# Mutating a minibinder against holo-[acyl-carrier-protein] synthase

The binder covers a mostly helical surface of holo-[acyl-carrier-protein] synthase from a Bacillota bacterium, where arginines and lysines lie beside aliphatic and aromatic side chains. All complexes here are modelled, and the binding outcomes are predictions drawn from them rather than measurements.

Target sequence: MIAGIGVDIVEIKRIGKVLDKHGDRFLDRFLTAAEQTYWRQWGARLETLAGYWAAKEAVAKALGTGFTGFGFSDIAIKHNRLGRPTVELTGGAATLAAQIGVSCVWLSISHSAVNAVAMAIGEVRTS

Starting binder, 65 residues: MDKDVKEIVEFLKENPEDRKELGKILGRGFFPNAKFDEETNTLYLDKYYRLILDEDKDPKLEKLQ

Predicted starting complex, target first:
Amino acid sequence: MIAGIGVDIVEIKRIGKVLDKHGDRFLDRFLTAAEQTYWRQWGARLETLAGYWAAKEAVAKALGTGFTGFGFSDIAIKHNRLGRPTVELTGGAATLAAQIGVSCVWLSISHSAVNAVAMAIGEVRTS
Amino acid sequence: MDKDVKEIVEFLKENPEDRKELGKILGRGFFPNAKFDEETNTLYLDKYYRLILDEDKDPKLEKLQ
Repeated sequence: MIAGIGVDIVEIKRIGKVLDKHGDRFLDRFLTAAEQTYWRQWGARLETLAGYWAAKEAVAKALGTGFTGFGFSDIAIKHNRLGRPTVELTGGAATLAAQIGVSCVWLSISHSAVNAVAMAIGEVRTS
Repeated sequence: MDKDVKEIVEFLKENPEDRKELGKILGRGFFPNAKFDEETNTLYLDKYYRLILDEDKDPKLEKLQ
């Protein structure tokens, strides 16, 4: 059963402006250490960073509350062997997911030259 | 005043054309519980501060308590 859906779009250039001004202060607030390592290992591309931003916003929307009681680093974007993005919830995000019965969150990320977009679906396990 | 709040205000003054959308990114990025009210163009950073992000005006910082 689908408990929620979220979508977010962000202009890649805007993420670039924030990164240029604030550097690691922005990254540390927004990404886990593992995400920063993966991002740098694979070329530190700005469109990928904007994709992570859109993805975390979309996941928060899919959970139904936005970022209430948790932050960006409680939503980690990982990749499986096929290169598909996956979602790991920790801290307050994991607690919320458990409270509302969301057993997994599905994610898709795409970008153009200008925008990054992500869609997330919160799935409820059938009892 | 929180150093992050001061830096956000200064950055938004420097970027008038994208002020609203950059404000949402900075607010959410530095203040995990930040919320934006589309009807009043107001970014609530936390329980202490909000930023009014009207077009064509400098950001207006207000203390809530």

Mutations are always in the binder. Each mutant is made from, and compared with, the best design so far, called the parent.

## Mutant 1

What happens on changing glutamate 7 to tyrosine and asparagine 33 to leucine?

Glu7, in the first helix, forms a salt bridge with target Arg25, while loop residue Asn33 hydrogen-bonds to the backbone of target Gly69. Predicted affinity is lower. The mutant cannot be placed reliably, perhaps because neither replacement can reproduce those polar interactions.

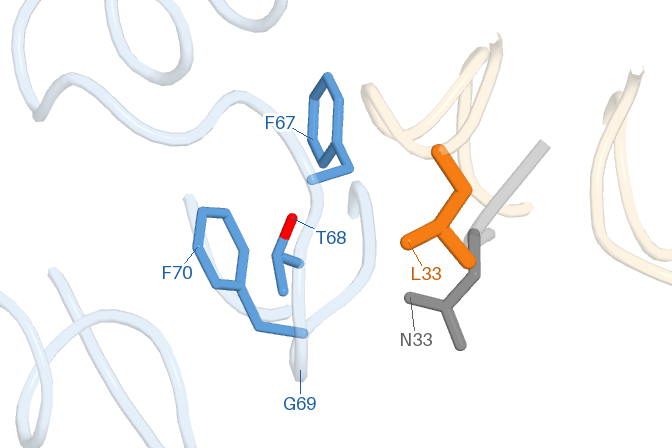
Asparagine 33 to leucine on the parent's pose, with the old side chain gray, the new one orange, and target Phe67, Thr68, Gly69 and Phe70 blue. Each close-up shows one of several predicted models, with close polar atoms joined by dashes; the text follows the consensus of the predictions, so the two can differ.

## Mutant 2

What about leucine 26 to glutamate with asparagine 33 to aspartate?

Leu26, in the second helix, rests against target Val18 and His22, and Asn33 bonds to target Gly69. Predicted binding is much weaker. No dependable pose emerges; burying a charge beside valine may be costly, though either mutation could be responsible.

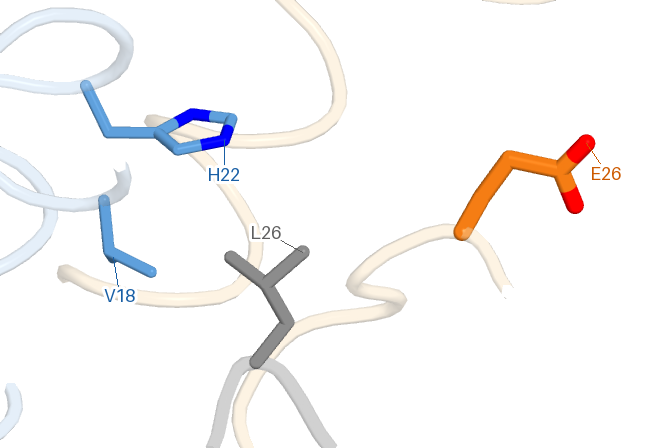
Leucine 26 to glutamate on the parent's pose, beside target Val18 and His22.

## Mutant 3

How does proline 32 to tyrosine fare?

This loop proline only grazes target Phe67, Phe70 and Gly71. The mutant is a far poorer predicted binder, and its placement is uncertain. Such light contacts do not explain the drop, but proline's rigidity may shape the loop.

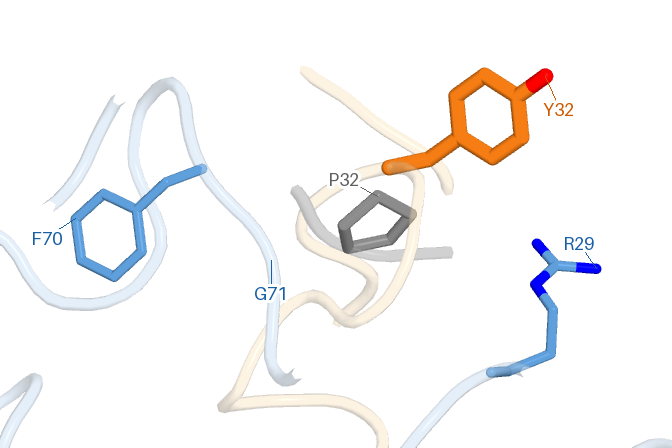
Proline 32 to tyrosine on the parent's pose, near target Arg29, Phe70 and Gly71.

## Mutant 4

What if glutamate 7 to tyrosine accompanies asparagine 33 to isoleucine?

The original residues bond to target Arg25 and Gly69, respectively. The predicted effect is strongly negative, with no convincing pose. The salt bridge is presumably lost again, and isoleucine, branched close to the backbone, may also strain the loop.

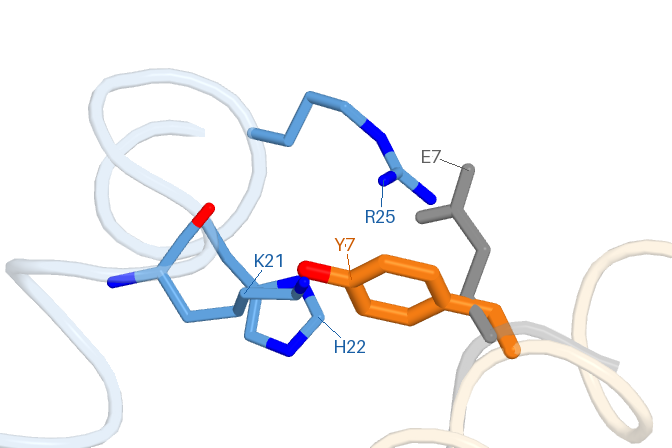
Glutamate 7 to tyrosine on the parent's pose, near target Lys21, His22 and Arg25.

## Mutant 5

What follows from glutamate 14 to lysine and arginine 28 to lysine?

Glu14, in the first helix, pairs with target Lys21. Arg28, in the second, pairs with target Glu57 and lies against target Trp53, Phe67 and Phe72. Predicted affinity is far lower. The pose is unresolved, but repulsion between binder Lys14 and target Lys21 is a plausible contributor.

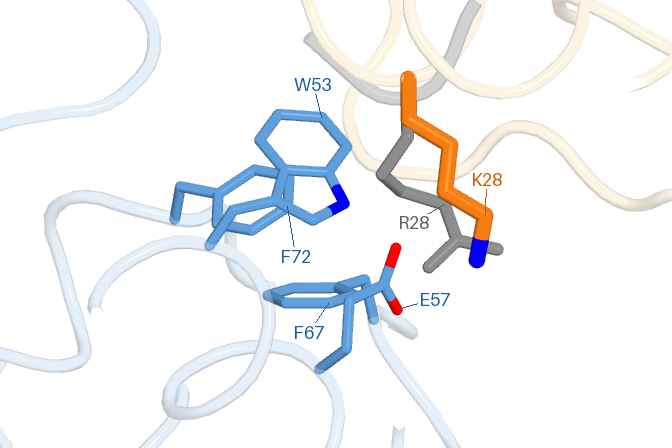
Arginine 28 to lysine on the parent's pose, among target Trp53, Glu57, Phe67 and Phe72.

## Mutant 6

How do leucine 22 to lysine and leucine 26 to asparagine affect binding?

Both leucines sit in the second helix, Leu22 against target Arg14 and Lys17, and Leu26 against target Val18 and His22. The pair is predicted to be highly deleterious. No reliable complex forms, possibly because nonpolar packing is lost and a positive charge arrives among basic residues.

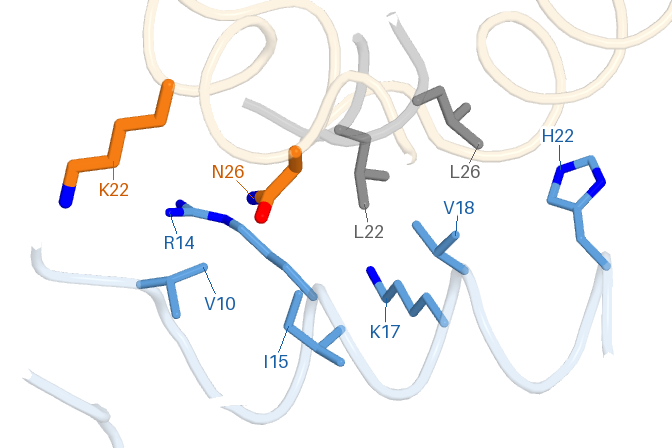
Leucine 22 to lysine and leucine 26 to asparagine on the parent's pose, near target Arg14, Lys17, Val18 and His22.

## Mutant 7

What does glycine 29 to alanine do?

Gly29, in the second helix, makes only glancing contact with target Phe26, Arg29, Trp53 and Phe72. Predicted affinity is higher, and this mutant becomes the parent. The added methyl group nestles against target Phe26 and Trp53, probably filling a small hollow while steadying the helix. The gain comes despite lost hydrogen bonds from binder Phe30 to target Arg29 and from binder Asn33 to target Gly69.

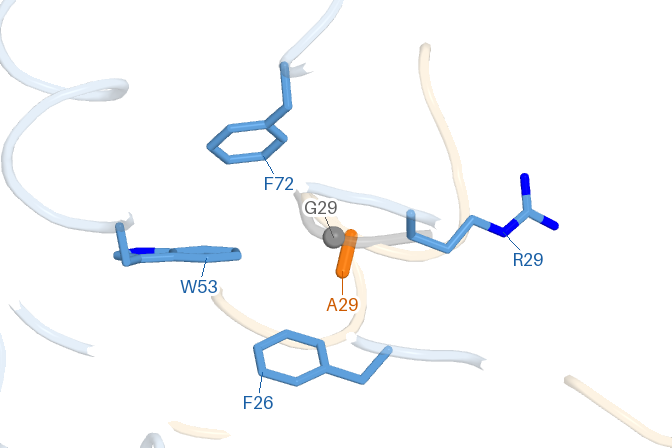
Glycine 29 to alanine, among target Phe26, Arg29, Trp53 and Phe72.

## Mutant 8

What is the effect of aspartate 18 to asparagine?

Asp18, in the loop between the helices, forms salt bridges with target Arg14 and Lys17 but also sits near the like charge of target Glu11. Predicted binding is far weaker, and the pose becomes doubtful. Asparagine is similar in size but uncharged, suggesting that the attractions outweigh the repulsion.

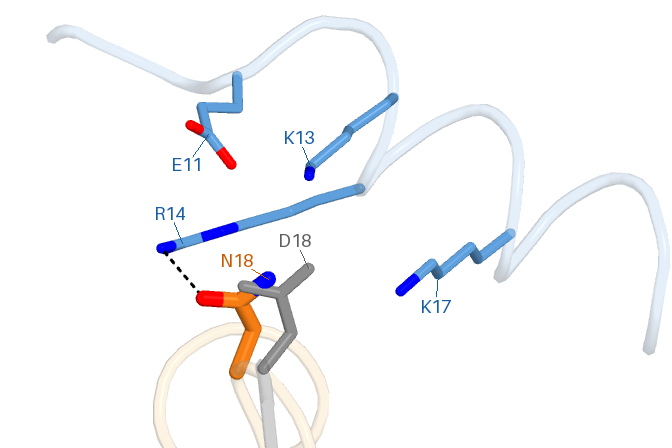
Aspartate 18 to asparagine, near target Glu11, Arg14 and Lys17.

## Mutant 9

What comes of glutamate 7 to proline with isoleucine 25 to glutamine?

Glu7 pairs with target Arg25, while Ile25, in the second helix, fits against target Arg14, Ile15, Phe26 and Trp53. This is a much poorer predicted binder, without a trustworthy pose. Proline may disrupt the first helix, and glutamine probably suits the largely hydrophobic patch badly.

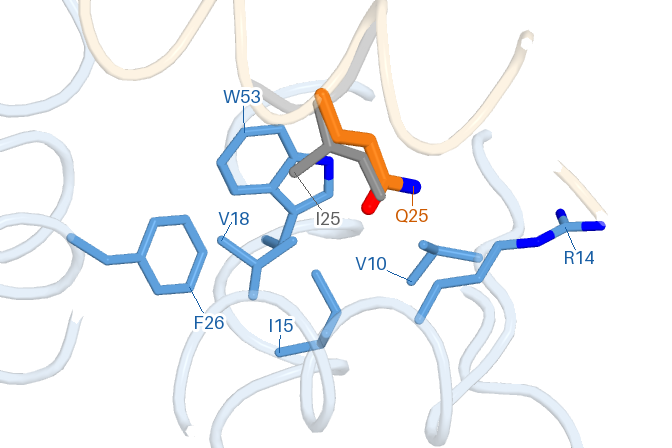
Isoleucine 25 to glutamine on the parent's pose, among target Arg14, Ile15, Phe26 and Trp53.

## Mutant 10

How about leucine 26 to tyrosine with aspartate 46 to asparagine?

Leu26 touches target Val18 and His22; Asp46, on a strand, has no lasting target contact. The predicted effect is positive, and both mutations are carried forward. Tyr26 lies against target His22 and hydrogen-bonds to it, and binder Glu7 now touches that histidine too. Asn46 still has no steady partner, so tyrosine is the likelier cause, although neither mutation is tested alone.

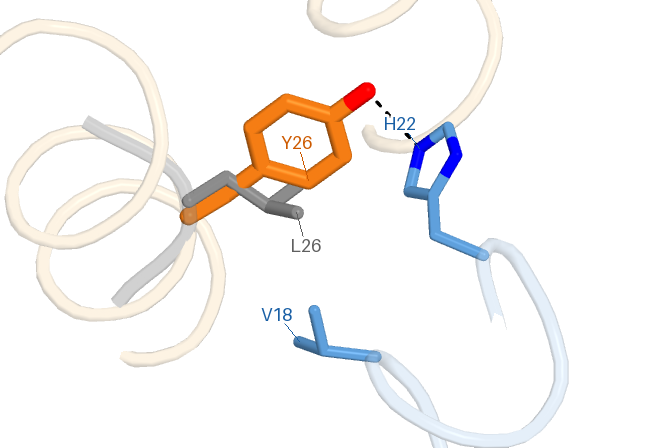
Leucine 26 to tyrosine, beside target Val18 and His22.

## Mutant 11

Where do aspartate 4 to leucine and phenylalanine 31 to glutamate lead?

Asp4, in the first helix, forms a salt bridge with target Arg25; loop residue Phe31 makes no consistent target contact. Predicted affinity is much lower. Leu4 merely brushes target Arg25, Glu31 finds no partner, and binder Glu7 leaves target His22. Binder Asp18 and Tyr26 gain contacts with target Lys17 and Val18, respectively, evidently without compensating. The lost bridge may matter, as may an altered loop.

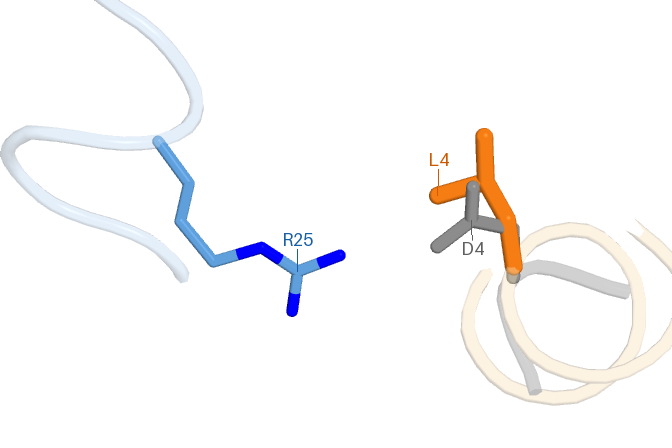
Aspartate 4 to leucine, beside target Arg25.

## Mutant 12

What results from glutamate 14 to aspartate and alanine 29 to glycine?

Glu14 pairs with target Lys21, and Ala29 sits against target Phe26 and Trp53. The combination is predicted to be strongly deleterious. Asp14 loses the salt bridge, and Gly29 only skims the surface. Both are probably too short to reach their partners well.

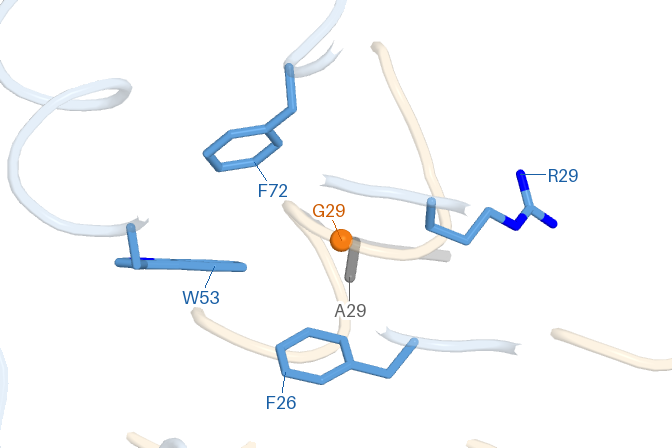
Alanine 29 to glycine, among target Phe26, Arg29, Trp53 and Phe72.

## Mutant 13

What does arginine 28 to lysine do alone?

Arg28 bridges to target Glu57 and contacts target Trp53, Phe67 and Phe72. The mutation is predicted to be neutral, so the parent stays. Lysine keeps all these partners except Phe67, suggesting that either long, positive side chain serves. This also points toward the position 14 charge reversal as the trouble in mutant 5.

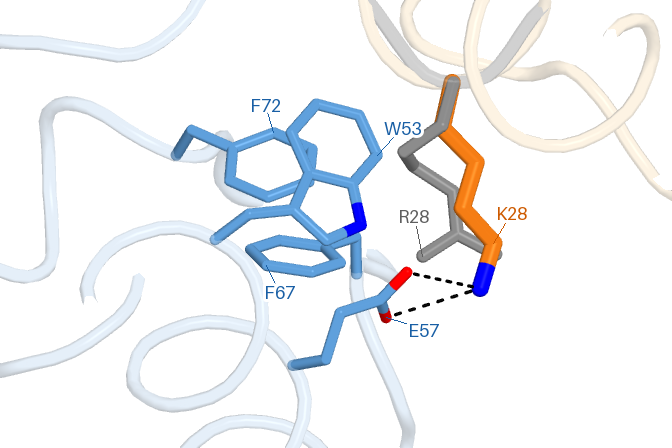
Arginine 28 to lysine, among target Trp53, Glu57, Phe67 and Phe72.

## Mutant 14

What if aspartate 4 to glutamate joins arginine 28 to lysine?

Asp4 pairs with target Arg25, and Arg28 with target Glu57 beside the aromatic residues. Predicted binding is stronger, and both mutations enter the parent. Glu4 bridges to target Arg25 and Arg29, Lys28 behaves as before, and binder Asn15 gains a hydrogen bond to target Lys17. Since lysine alone is neutral, glutamate's longer reach probably supplies the gain.

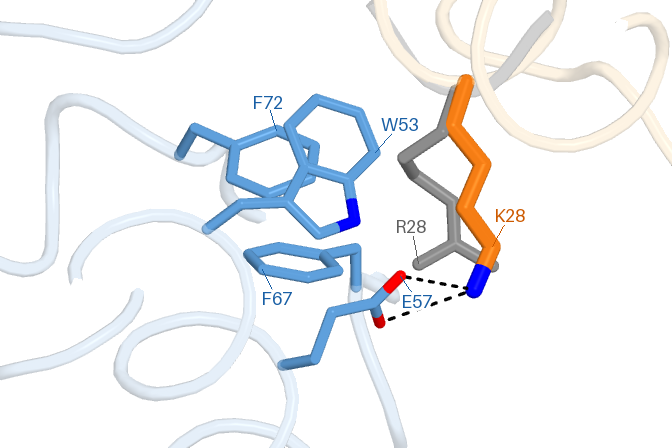
Arginine 28 to lysine, with target Trp53, Glu57, Phe67 and Phe72.

## Mutant 15

How do isoleucine 25 to tryptophan and lysine 28 to methionine fare?

Ile25 contacts target Arg14, Ile15 and Trp53, while Lys28 meets target Trp53, Glu57 and Phe72. Predicted affinity is far lower, and the binding geometry is uncertain. Tryptophan may be too bulky, and methionine cannot form the salt bridge; their effects are not separated.

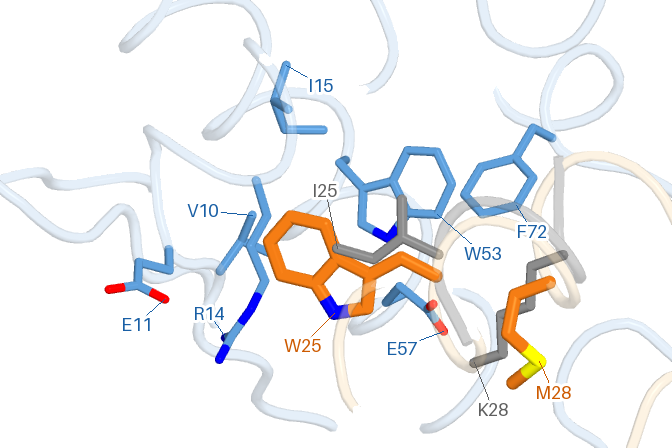
Isoleucine 25 to tryptophan and lysine 28 to methionine, near target Arg14, Ile15, Trp53 and Glu57.

## Mutant 16

What about lysine 28 to arginine with asparagine 33 to glycine?

Lys28 pairs with target Glu57, whereas Asn33 has no persistent target contact in this parent. Predicted affinity is about the same, and neither mutation is kept. Arg28 retains the bridge and regains target Phe67, while Gly33 stays unengaged, so the asparagine side chain seems dispensable here.

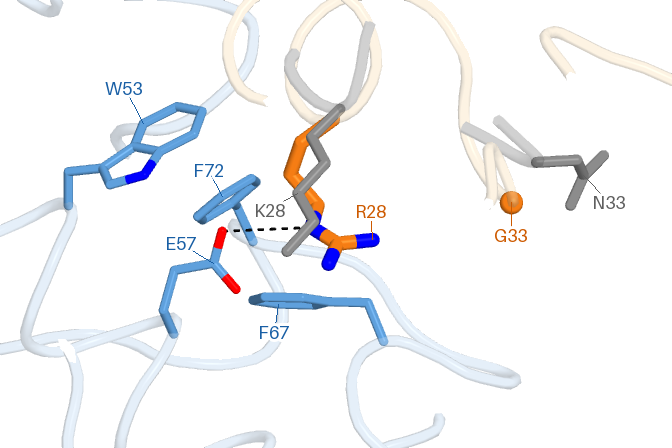
Lysine 28 to arginine and asparagine 33 to glycine, with target Trp53, Glu57, Phe67 and Phe72.

## Mutant 17

What happens on changing phenylalanine 30 to glutamate?

Phe30, in the second helix, lies against target His22, Arg25, Phe26 and Arg29, and its backbone hydrogen-bonds to the last. The predicted effect is strongly negative. Glu30 forms salt bridges with both arginines, but the ring's packing disappears and, among other shifts, binder Glu4 loses target Arg29. Exposed charge pairs apparently cannot replace a well-seated ring.

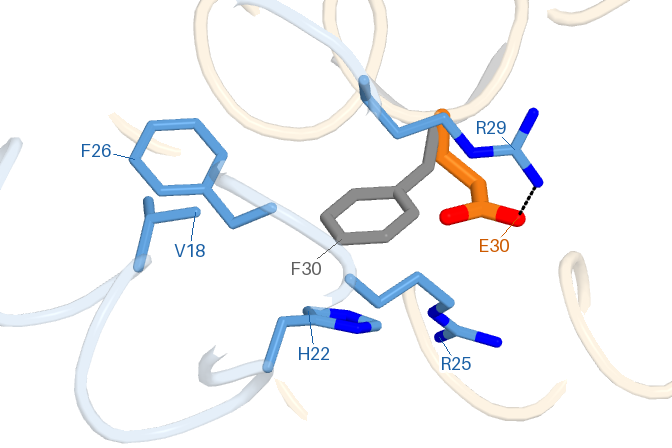
Phenylalanine 30 to glutamate, among target His22, Arg25, Phe26 and Arg29.

## Mutant 18

How does phenylalanine 30 to tyrosine compare with the parent?

Phe30 occupies the same site between target His22, Arg25, Phe26 and Arg29. The mutant is a far poorer predicted binder. Tyr30 hydrogen-bonds to the backbone of target Phe26, but loses contact with target Arg25 and the backbone bond to target Arg29; binder Asn15 also releases target Lys17. Accommodating the hydroxyl may shift the ring, though the contacts hardly explain so large a drop.

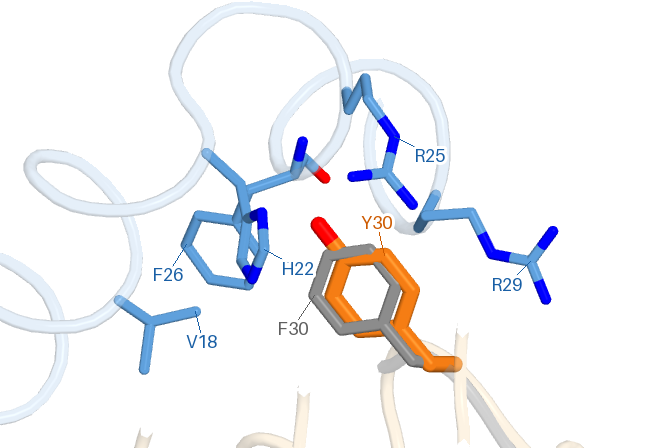
Phenylalanine 30 to tyrosine, among target His22, Arg25, Phe26 and Arg29.

## Which design comes out best?

Mutant 14 does, with far stronger predicted binding than the start. It carries aspartate 4 to glutamate, leucine 26 to tyrosine, arginine 28 to lysine, glycine 29 to alanine and aspartate 46 to asparagine.

Final sequence: MDKEVKEIVEFLKENPEDRKELGKIYGKAFFPNAKFDEETNTLYLNKYYRLILDEDKDPKLEKLQ

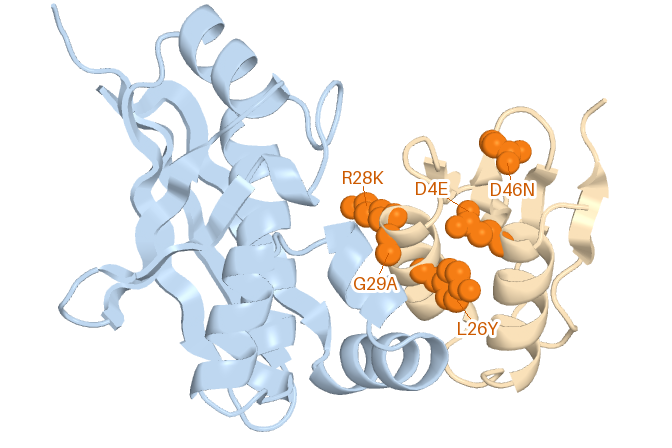
The final complex, with the target pale blue, the binder pale orange, and side chains that differ from the start as orange spheres.

## What does this target want from a binder?

The predictions favor a second helix with a largely nonpolar face: Leu22 and Ile25 along the target's helix, a small Ala29 against target Phe26 and Trp53, and phenylalanine at 30. Tyrosine at 26 appears to suit target His22, and either lysine or arginine at 28 can pair with target Glu57.

Around this core, they favor acidic binder residues facing the target's arginines and lysines: glutamates at 4, 7 and 14, and aspartate at 18. They disfavor neutralizing Asp18, putting glutamate or tyrosine at 30, and replacing Pro32 with tyrosine. Removing the other acidic groups, charging position 22, or making position 25 polar or bulky also looks unfavorable, although that evidence comes only from paired mutations.